# Mutating a minibinder against an FmdB zinc ribbon protein

The target is the bacterial regulatory protein FmdB zinc ribbon domain-containing protein.

Target sequence: MTTPYHLSYACTECRKSFKRHVNLMEEIPKELSCPDCGKPAINLGRHFKPPKKSDKKQWEKIKFLIDNGFRFQKIRTGSGHHETIPYPETLEEAKEFVEKNKQYAKS

Starting binder: MIKLLKKLLKYFKKNHPLIEFIVKNIAKIWKDDYKKLKKFVKILYKAVKKSSSANFIMSYILKNLPDYMVDIIFDLREEYYELKKKQ

In silico complex, binder last:
Amino acid sequence: MTTPYHLSYACTECRKSFKRHVNLMEEIPKELSCPDCGKPAINLGRHFKPPKKSDKKQWEKIKFLIDNGFRFQKIRTGSGHHETIPYPETLEEAKEFVEKNKQYAKS
Amino acid sequence: MIKLLKKLLKYFKKNHPLIEFIVKNIAKIWKDDYKKLKKFVKILYKAVKKSSSANFIMSYILKNLPDYMVDIIFDLREEYYELKKKQ
Repeated sequence: MTTPYHLSYACTECRKSFKRHVNLMEEIPKELSCPDCGKPAINLGRHFKPPKKSDKKQWEKIKFLIDNGFRFQKIRTGSGHHETIPYPETLEEAKEFVEKNKQYAKS
Repeated sequence: MIKLLKKLLKYFKKNHPLIEFIVKNIAKIWKDDYKKLKKFVKILYKAVKKSSSANFIMSYILKNLPDYMVDIIFDLREEYYELKKKQ
């Protein structure tokens, strides 16, 4: 069995994230149970870095993005699919971001 | 370069459907970017020379490719499994 890859799962209820090793030759779970509260923790990929637990506004932004279909997936532009659209820094920017990028939202 | 890519695609079509899907789509994405495609095919060929295991090949290319290529591979993996669910 090959070495699994590391992905971040975020629990917006506990304002924490944890990393899980996953097998890349199998389907990767979109959510796992939060080890602290048992509610769903959402796969936000391999680049996600959680804000401080005390930063409630940043966690509110994260929850808003997730609820609207944005799990920090790369939104690719350009002919090589190499360039990406940056994710918003504030909740107010996230509201505009979701409207502008509706076509890229995931279920 | 194209000859080697076609041979690798034939091999993966028989043996590793997920990897074949990834390689085919990367070839489409970078059909006009020979520098990126050459780098990918070179590392892919090195992996295949070392092992026939799908798990080894995947791990090897993810460890030896630049981060932006790894991100594309993750995106293609998700697409593969979404398409399988619809079939």

Nothing here comes from a binding experiment; every structure and outcome is computed.

## 1. I19F, I72D, Y81K

In the starting binder, I19 rests against target M25 and I72 against target R76. Binder Y81 lies on target E26 and E27 and hydrogen-bonds to the target M25 backbone. What these mutations do, basically, is cut predicted binding sharply.

The model cannot place this mutant reliably, so there are no new contacts to read. Putting charges at two packing positions is a plausible cause. The starting sequence remains the working design.

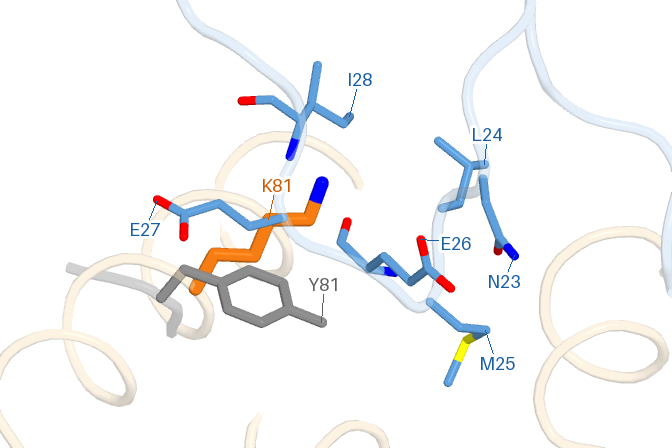
Y81K laid onto the earlier design's pose, with the old side chain gray, the new one orange and target residues N23 to I28 blue. Only one of the repeated predictions is pictured each time, with dashes for its possible hydrogen bonds; the text goes by what most predictions agree on, which may be fewer bonds.

## 2. A54Y, D67E

Binder A54 touches target M25, while binder D67 forms a salt bridge and a backbone hydrogen bond with target R46, plus a hydrogen bond with target H47. Our calculations indicate that the pair is roughly neutral toward complex formation.

Y54 covers target L24 and M25 and bonds to the L24 backbone, but binder L18 and M58 lose touch with M25. E67 keeps only the salt bridge. Gains and losses may cancel, and neither mutation is kept.

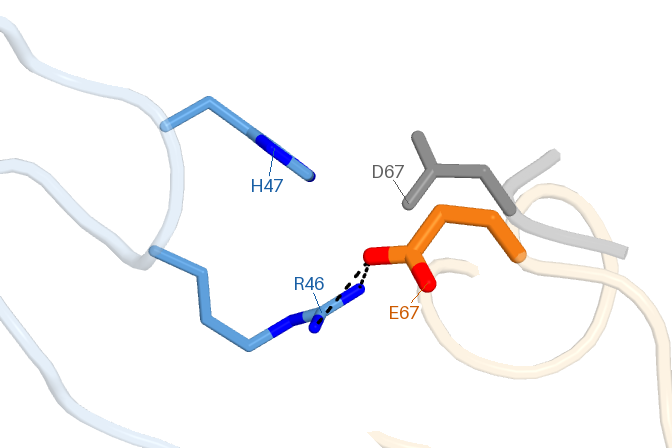
D67E beside target R46 and H47.

## 3. D67W, R77Y

Binder D67 pairs with target R46. Binder R77 hydrogen-bonds to the target backbone at L24 and E26 and leans on target L24 and I28. The variant looks, in the prediction, like a far worse binder than the working design.

No dependable complex emerges, and the mutant is dropped. Tryptophan cannot supply the charge that suits target R46, though the tyrosine could share the blame.

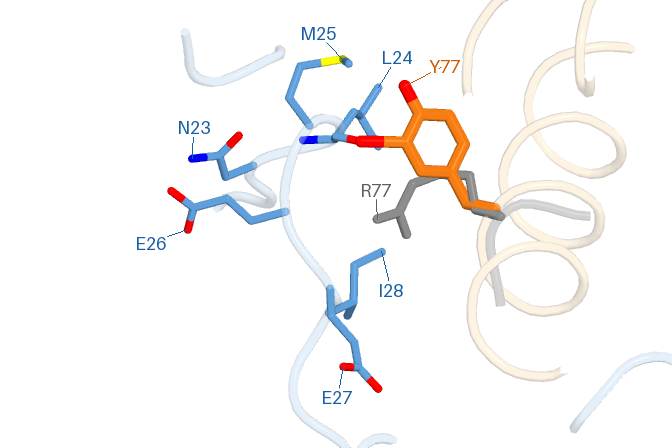
R77Y with target residues N23 to I28.

## 4. V70E, D71A, R77H

Binder V70 sits against target Y5 and R46, D71 forms salt bridges with target R46 and K74, and R77 holds the target backbone at L24 and E26. The net effect is to leave predicted binding about as it was.

The binder shifts. E70 bonds to target Y5 and pairs with target R46, while binder D67 loses its salt bridge and A71 hardly reaches the target. H77 retains both backbone bonds. The new acid probably compensates for the one removed. The working design is unchanged.

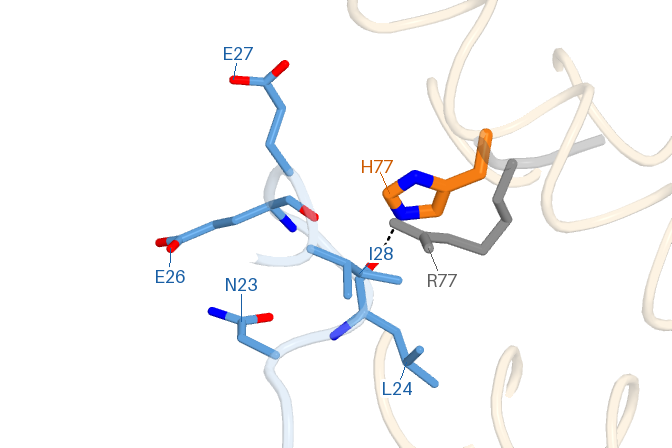
R77H near target N23, L24, E26, E27 and I28.

## 5. N55Q, D67E, Y81F

Binder N55 touches target M25, D67 engages target R46 and H47, and Y81 spans target M25 to E27. Our calculations show little effect on complex formation.

Q55 bonds to the target M1 backbone, and E67 keeps both partners. F81 loses the hydrogen bond but still lies on target E26 and E27, suggesting that the ring matters more than the hydroxyl. Nothing is carried forward.

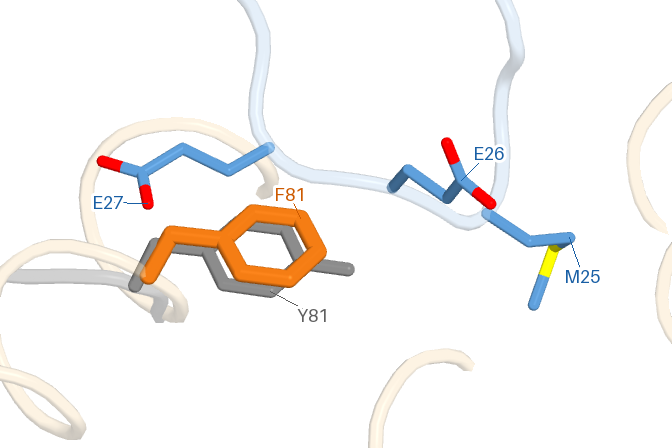
Y81F alongside target M25, E26 and E27.

## 6. Y34E, K63D

Neither Y34, in the binder's third helix, nor K63, in its fourth, has a consistent partner on the target. This variant looks like a better predicted binder than the working design.

D63 now hydrogen-bonds to target T3, while E34 still has no partner. Binder I72 also gains contact with target H81, and binder F74 with target I28. A short acceptor facing the threonine is the likelier explanation, but the mutations are not tested separately. Both enter the working design.

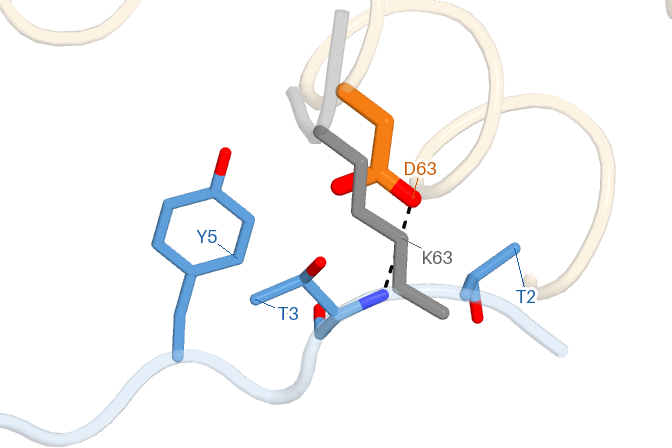
K63D with target T2, T3 and Y5.

## 7. I19V, S59E

Binder I19 contacts target M25, and binder S59 now sits against target T2. What this pair does, basically, is reduce predicted binding.

V19 only grazes target M25, and E59 leaves target T2 for a faint contact with target L24. Valine may be too short and glutamate too long to preserve the fit. Both are discarded.

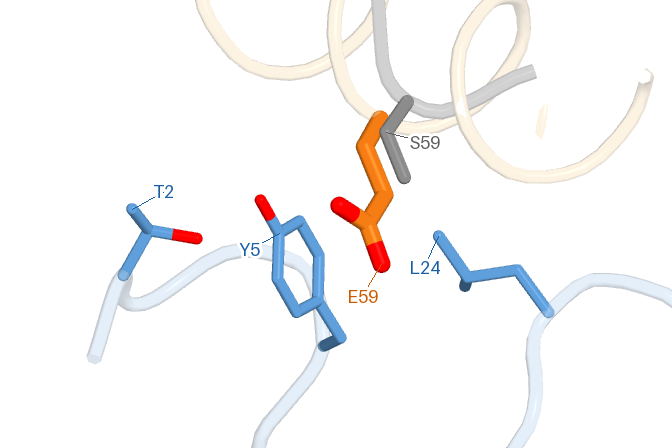
S59E near target T2, Y5 and L24.

## 8. I29V, S59G, Y68Q

Binder I29, S59 and Y68 touch target H81, T2 and H82, respectively. Our calculations indicate that these mutations disfavor complex formation.

V29 still reaches target H81, but G59 and Q68 make only marginal contacts, and binder I72 loses H81. Removing the ring beside target H82 may cost packing, and glycine may loosen the helix. The working design stands.

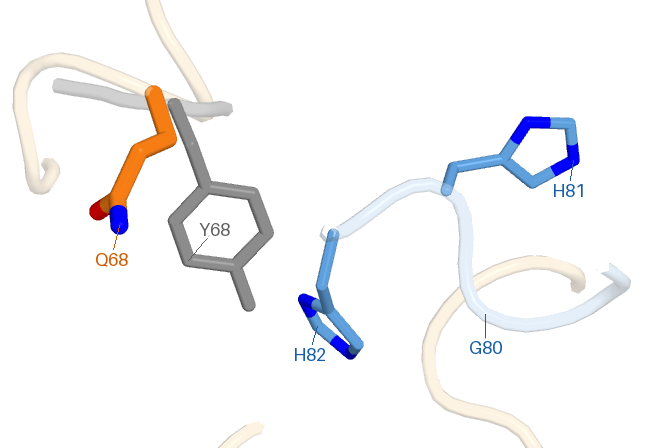
Y68Q beside target G80, H81 and H82.

## 9. F74N

Binder F74, in the fifth helix, nestles against target Y5 and I28. The F74N variant is predicted to be a much worse binder than the working design.

It has no trustworthy docked arrangement and is dropped. Because this is a single mutation, the loss belongs to position 74. A small polar amide presumably cannot cover the hydrophobic patch as the phenyl ring does.

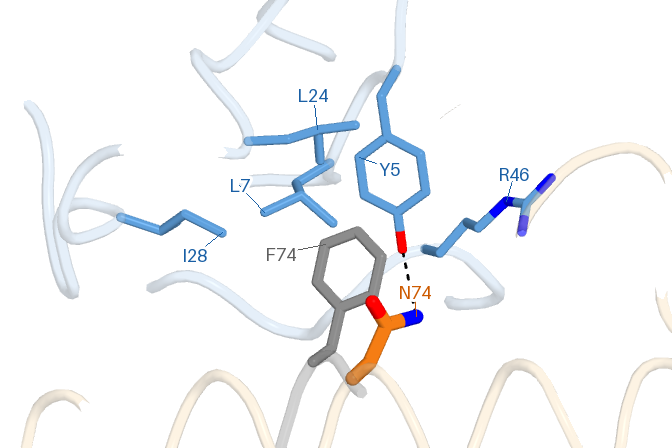
F74N among target Y5, L7, L24, I28 and R46.

## 10. I22V

Binder I22, in the second helix, makes no lasting contact with the target. What I22V does, basically, is boost predicted binding.

V22 makes none either. Elsewhere, binder D63 gains a hydrogen bond to target Y5, while D67 loses its backbone bond to target R46 and D71 its salt bridge to target K74. These contacts do not explain the gain, though a subtle change in helix packing might. I22V joins the working design.

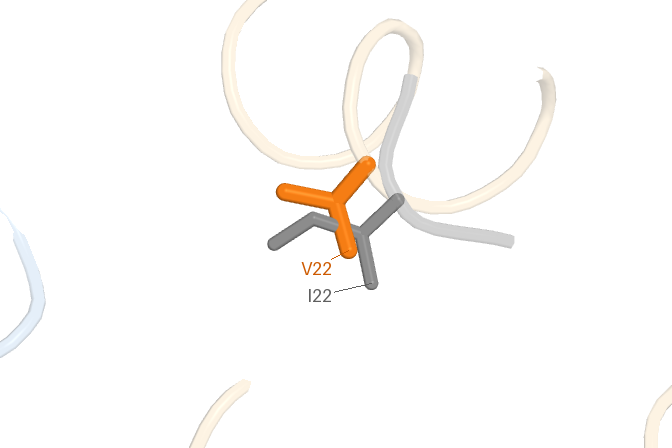
I22V, with no target residue close enough to draw.

## 11. Y68I, Y81L

Binder Y68 lies against target H81 and H82, and binder Y81 along target M25 to E27. Our calculations indicate that replacing both strongly disfavors complex formation.

I68 has no stable contact, L81 merely brushes its old partners, and binder D63 loses a bond to target T3. Branched aliphatic side chains seem to lack the reach and flat surface of the rings. Both tyrosines stay.

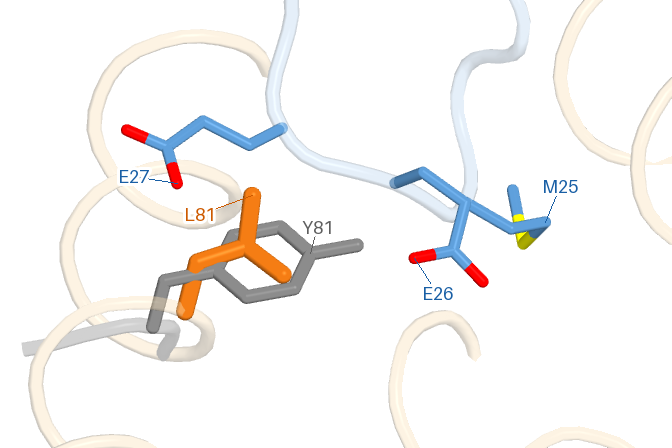
Y81L near target M25, E26 and E27, with the old binder laid onto the new pose.

## 12. D63N, Y81W, E82K

Binder D63 hydrogen-bonds to target T3 and Y5, and Y81 to the target M25 backbone. Binder E82 pairs with target K30 but sits near the like-charged target E27. In the model, this variant looks like a worse binder than the working design.

N63 simply rests on target Y5, W81 packs without the backbone bond, and K82 forms no salt bridge with target E27. The lost polar contacts probably outweigh any relief from repulsion. None is kept.

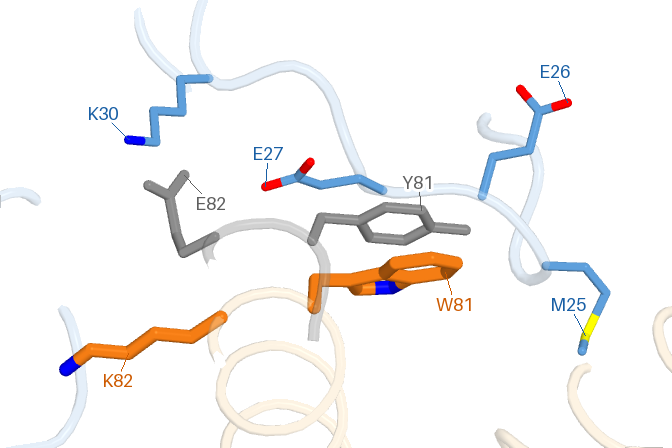
Y81W and E82K with target M25, E26, E27 and K30.

## 13. I19Q, D67L

Binder I19 now only skims target M25, while D67 keeps its salt bridge to target R46. The effect of this pair is a steep fall in predicted binding.

The model finds no convincing placement, and the mutant is set aside. As in mutant 3, losing the acid at 67 is a suspect, although a polar residue at 19 could also hurt.

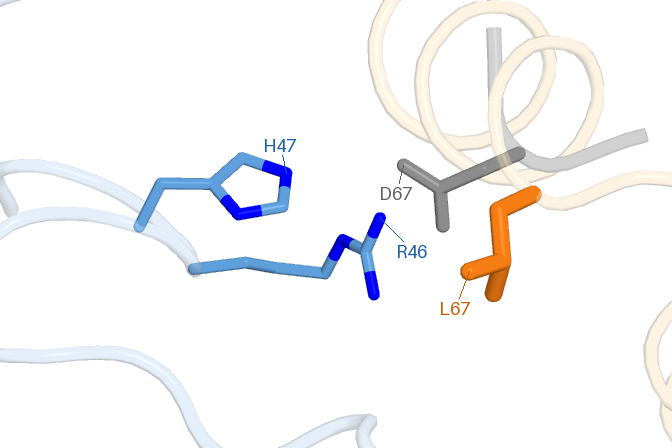
D67L beside target R46 and H47.

## 14. Y68Q, D71I, I72R

Binder Y68 contacts target H81 and H82, D71 bonds to target R46 and H47, and I72 leans on target R76. Our calculations come out heavily against complex formation for this mutant.

Its binding geometry is unresolved, and it is not kept. Removing an acid and adding an arginine probably suits this basic patch poorly, and the ring at 68 is gone too.

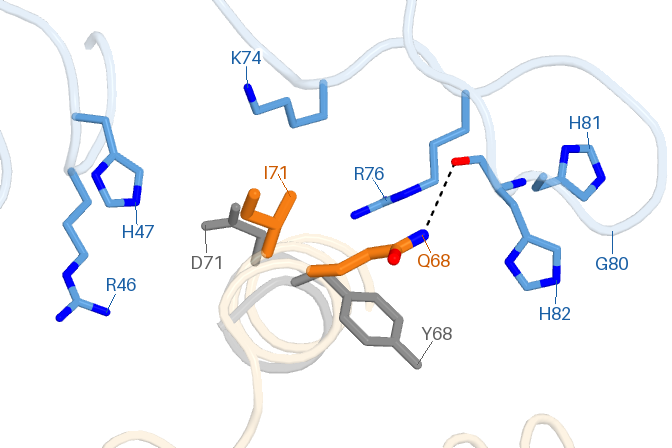
D71I and Y68Q with target R46, H47, K74, R76 and G80 to H82.

## 15. L62F, I72K

Binder L62 fits against target Y5 and L24, and I72 against target R76. The variant looks like a far weaker predicted binder than the working design.

F62 keeps the same partners, but binder D63 loses its bond to target Y5, and K72 puts a positive charge beside target R76. Repulsion is the more obvious explanation, though extra bulk at 62 may contribute. Both are rejected.

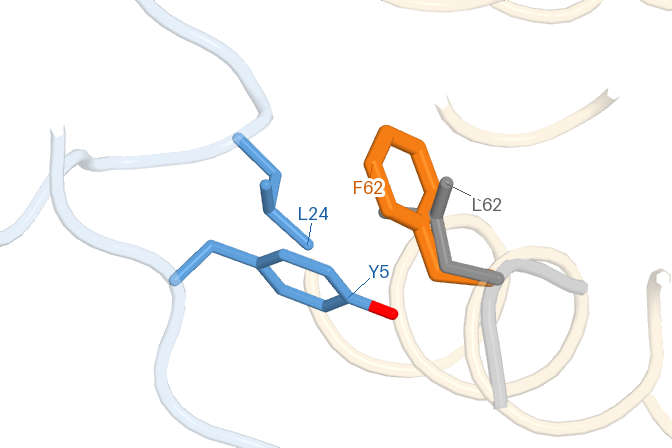
L62F next to target Y5 and L24.

## 16. S53N, D75E, R77A

Binder S53 sits in a loop with no regular target partner, and D75 pairs with target R76. Binder R77 bonds to the target backbone at N23, L24 and E26. What these mutations do, basically, is improve predicted binding.

N53 remains unengaged, E75 keeps the salt bridge, and A77 gives up the backbone bonds. Binder N55, L62 and D67 gain hydrogen bonds to target N23, Y5 and R46, respectively, while D63 loses one to the target T3 backbone. A smaller residue at 77 or a longer acid at 75 may let the helices settle better. All three are carried forward.

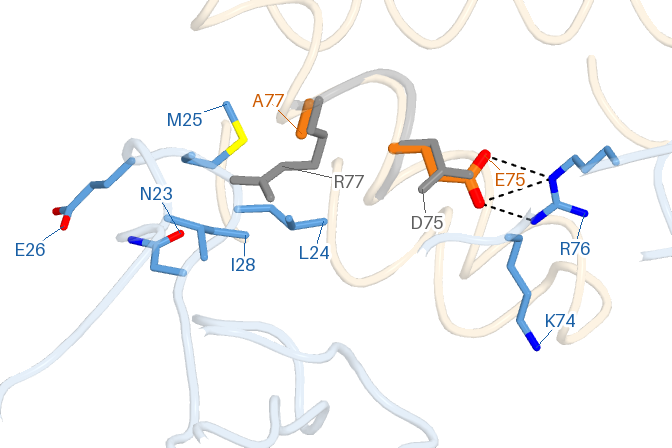
R77A and D75E with target N23 to E26, I28, K74 and R76.

## 17. D67N, V70M, D71L

Binder D67 and D71 both form salt bridges with target R46, and V70 rests on target Y5 and R46. Our calculations indicate that this combination greatly disfavors complex formation.

No reliable pose results, plausibly because target R46 loses both acidic partners at once. The working design is retained.

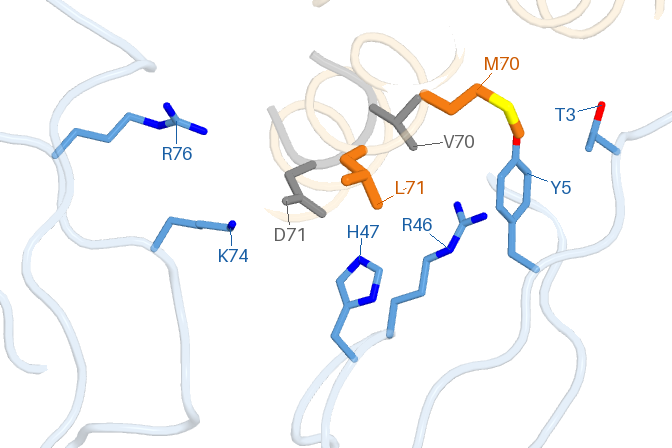
D71L and V70M with target T3, Y5, R46, H47, K74 and R76.

## What this target wants from a binder

The best design overall is mutant 16, carrying I22V, Y34E, S53N, K63D, D75E and R77A. It is predicted to bind far better than the start, with a confidently modelled interface.

Final binder: MIKLLKKLLKYFKKNHPLIEFVVKNIAKIWKDDEKKLKKFVKILYKAVKKSSNANFIMSYILDNLPDYMVDIIFELAEEYYELKKKQ

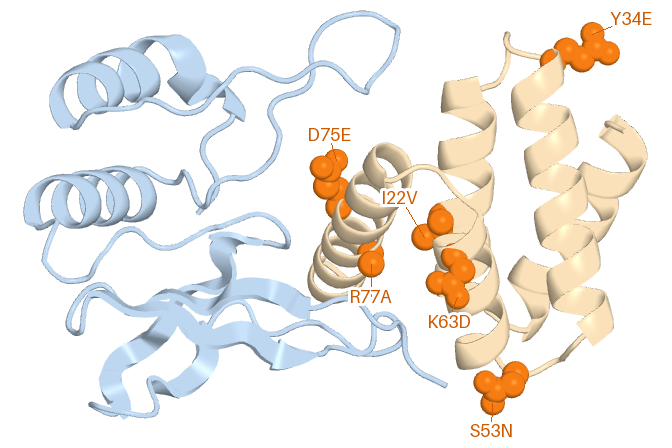
The whole final complex, with the target pale blue, the binder pale orange and side chains that differ from the start as orange spheres.

The predictions favor a hydrophobic center built on binder F74, which ends up against target Y5, L7, V22, L24, I28 and R46. Binder M58, L62 and V70 extend that surface, and L18 and I19 cover target M25. On the flanks, they favor tyrosine at binder 68, against target H81 and H82, and at 81, along target M25 to E27, where phenylalanine also appears tolerable.

They also favor acids facing the target's arginines: binder D67 and D71 for R46, and E75 for R76. Glutamate at 67, or an acid moved from 71 to 70, appears acceptable. Aspartate at binder 63 and alanine at 77 each accompany a predicted gain, but only valine at 22, away from the interface, earns one on its own.

The predictions argue against a small polar residue at binder 74. With less certainty, since these mutations come in combinations, they also disfavor either charge at 72, an uncharged residue at 67, nonaromatic residues at 68 and 81, and the replacements tried for I19 and S59.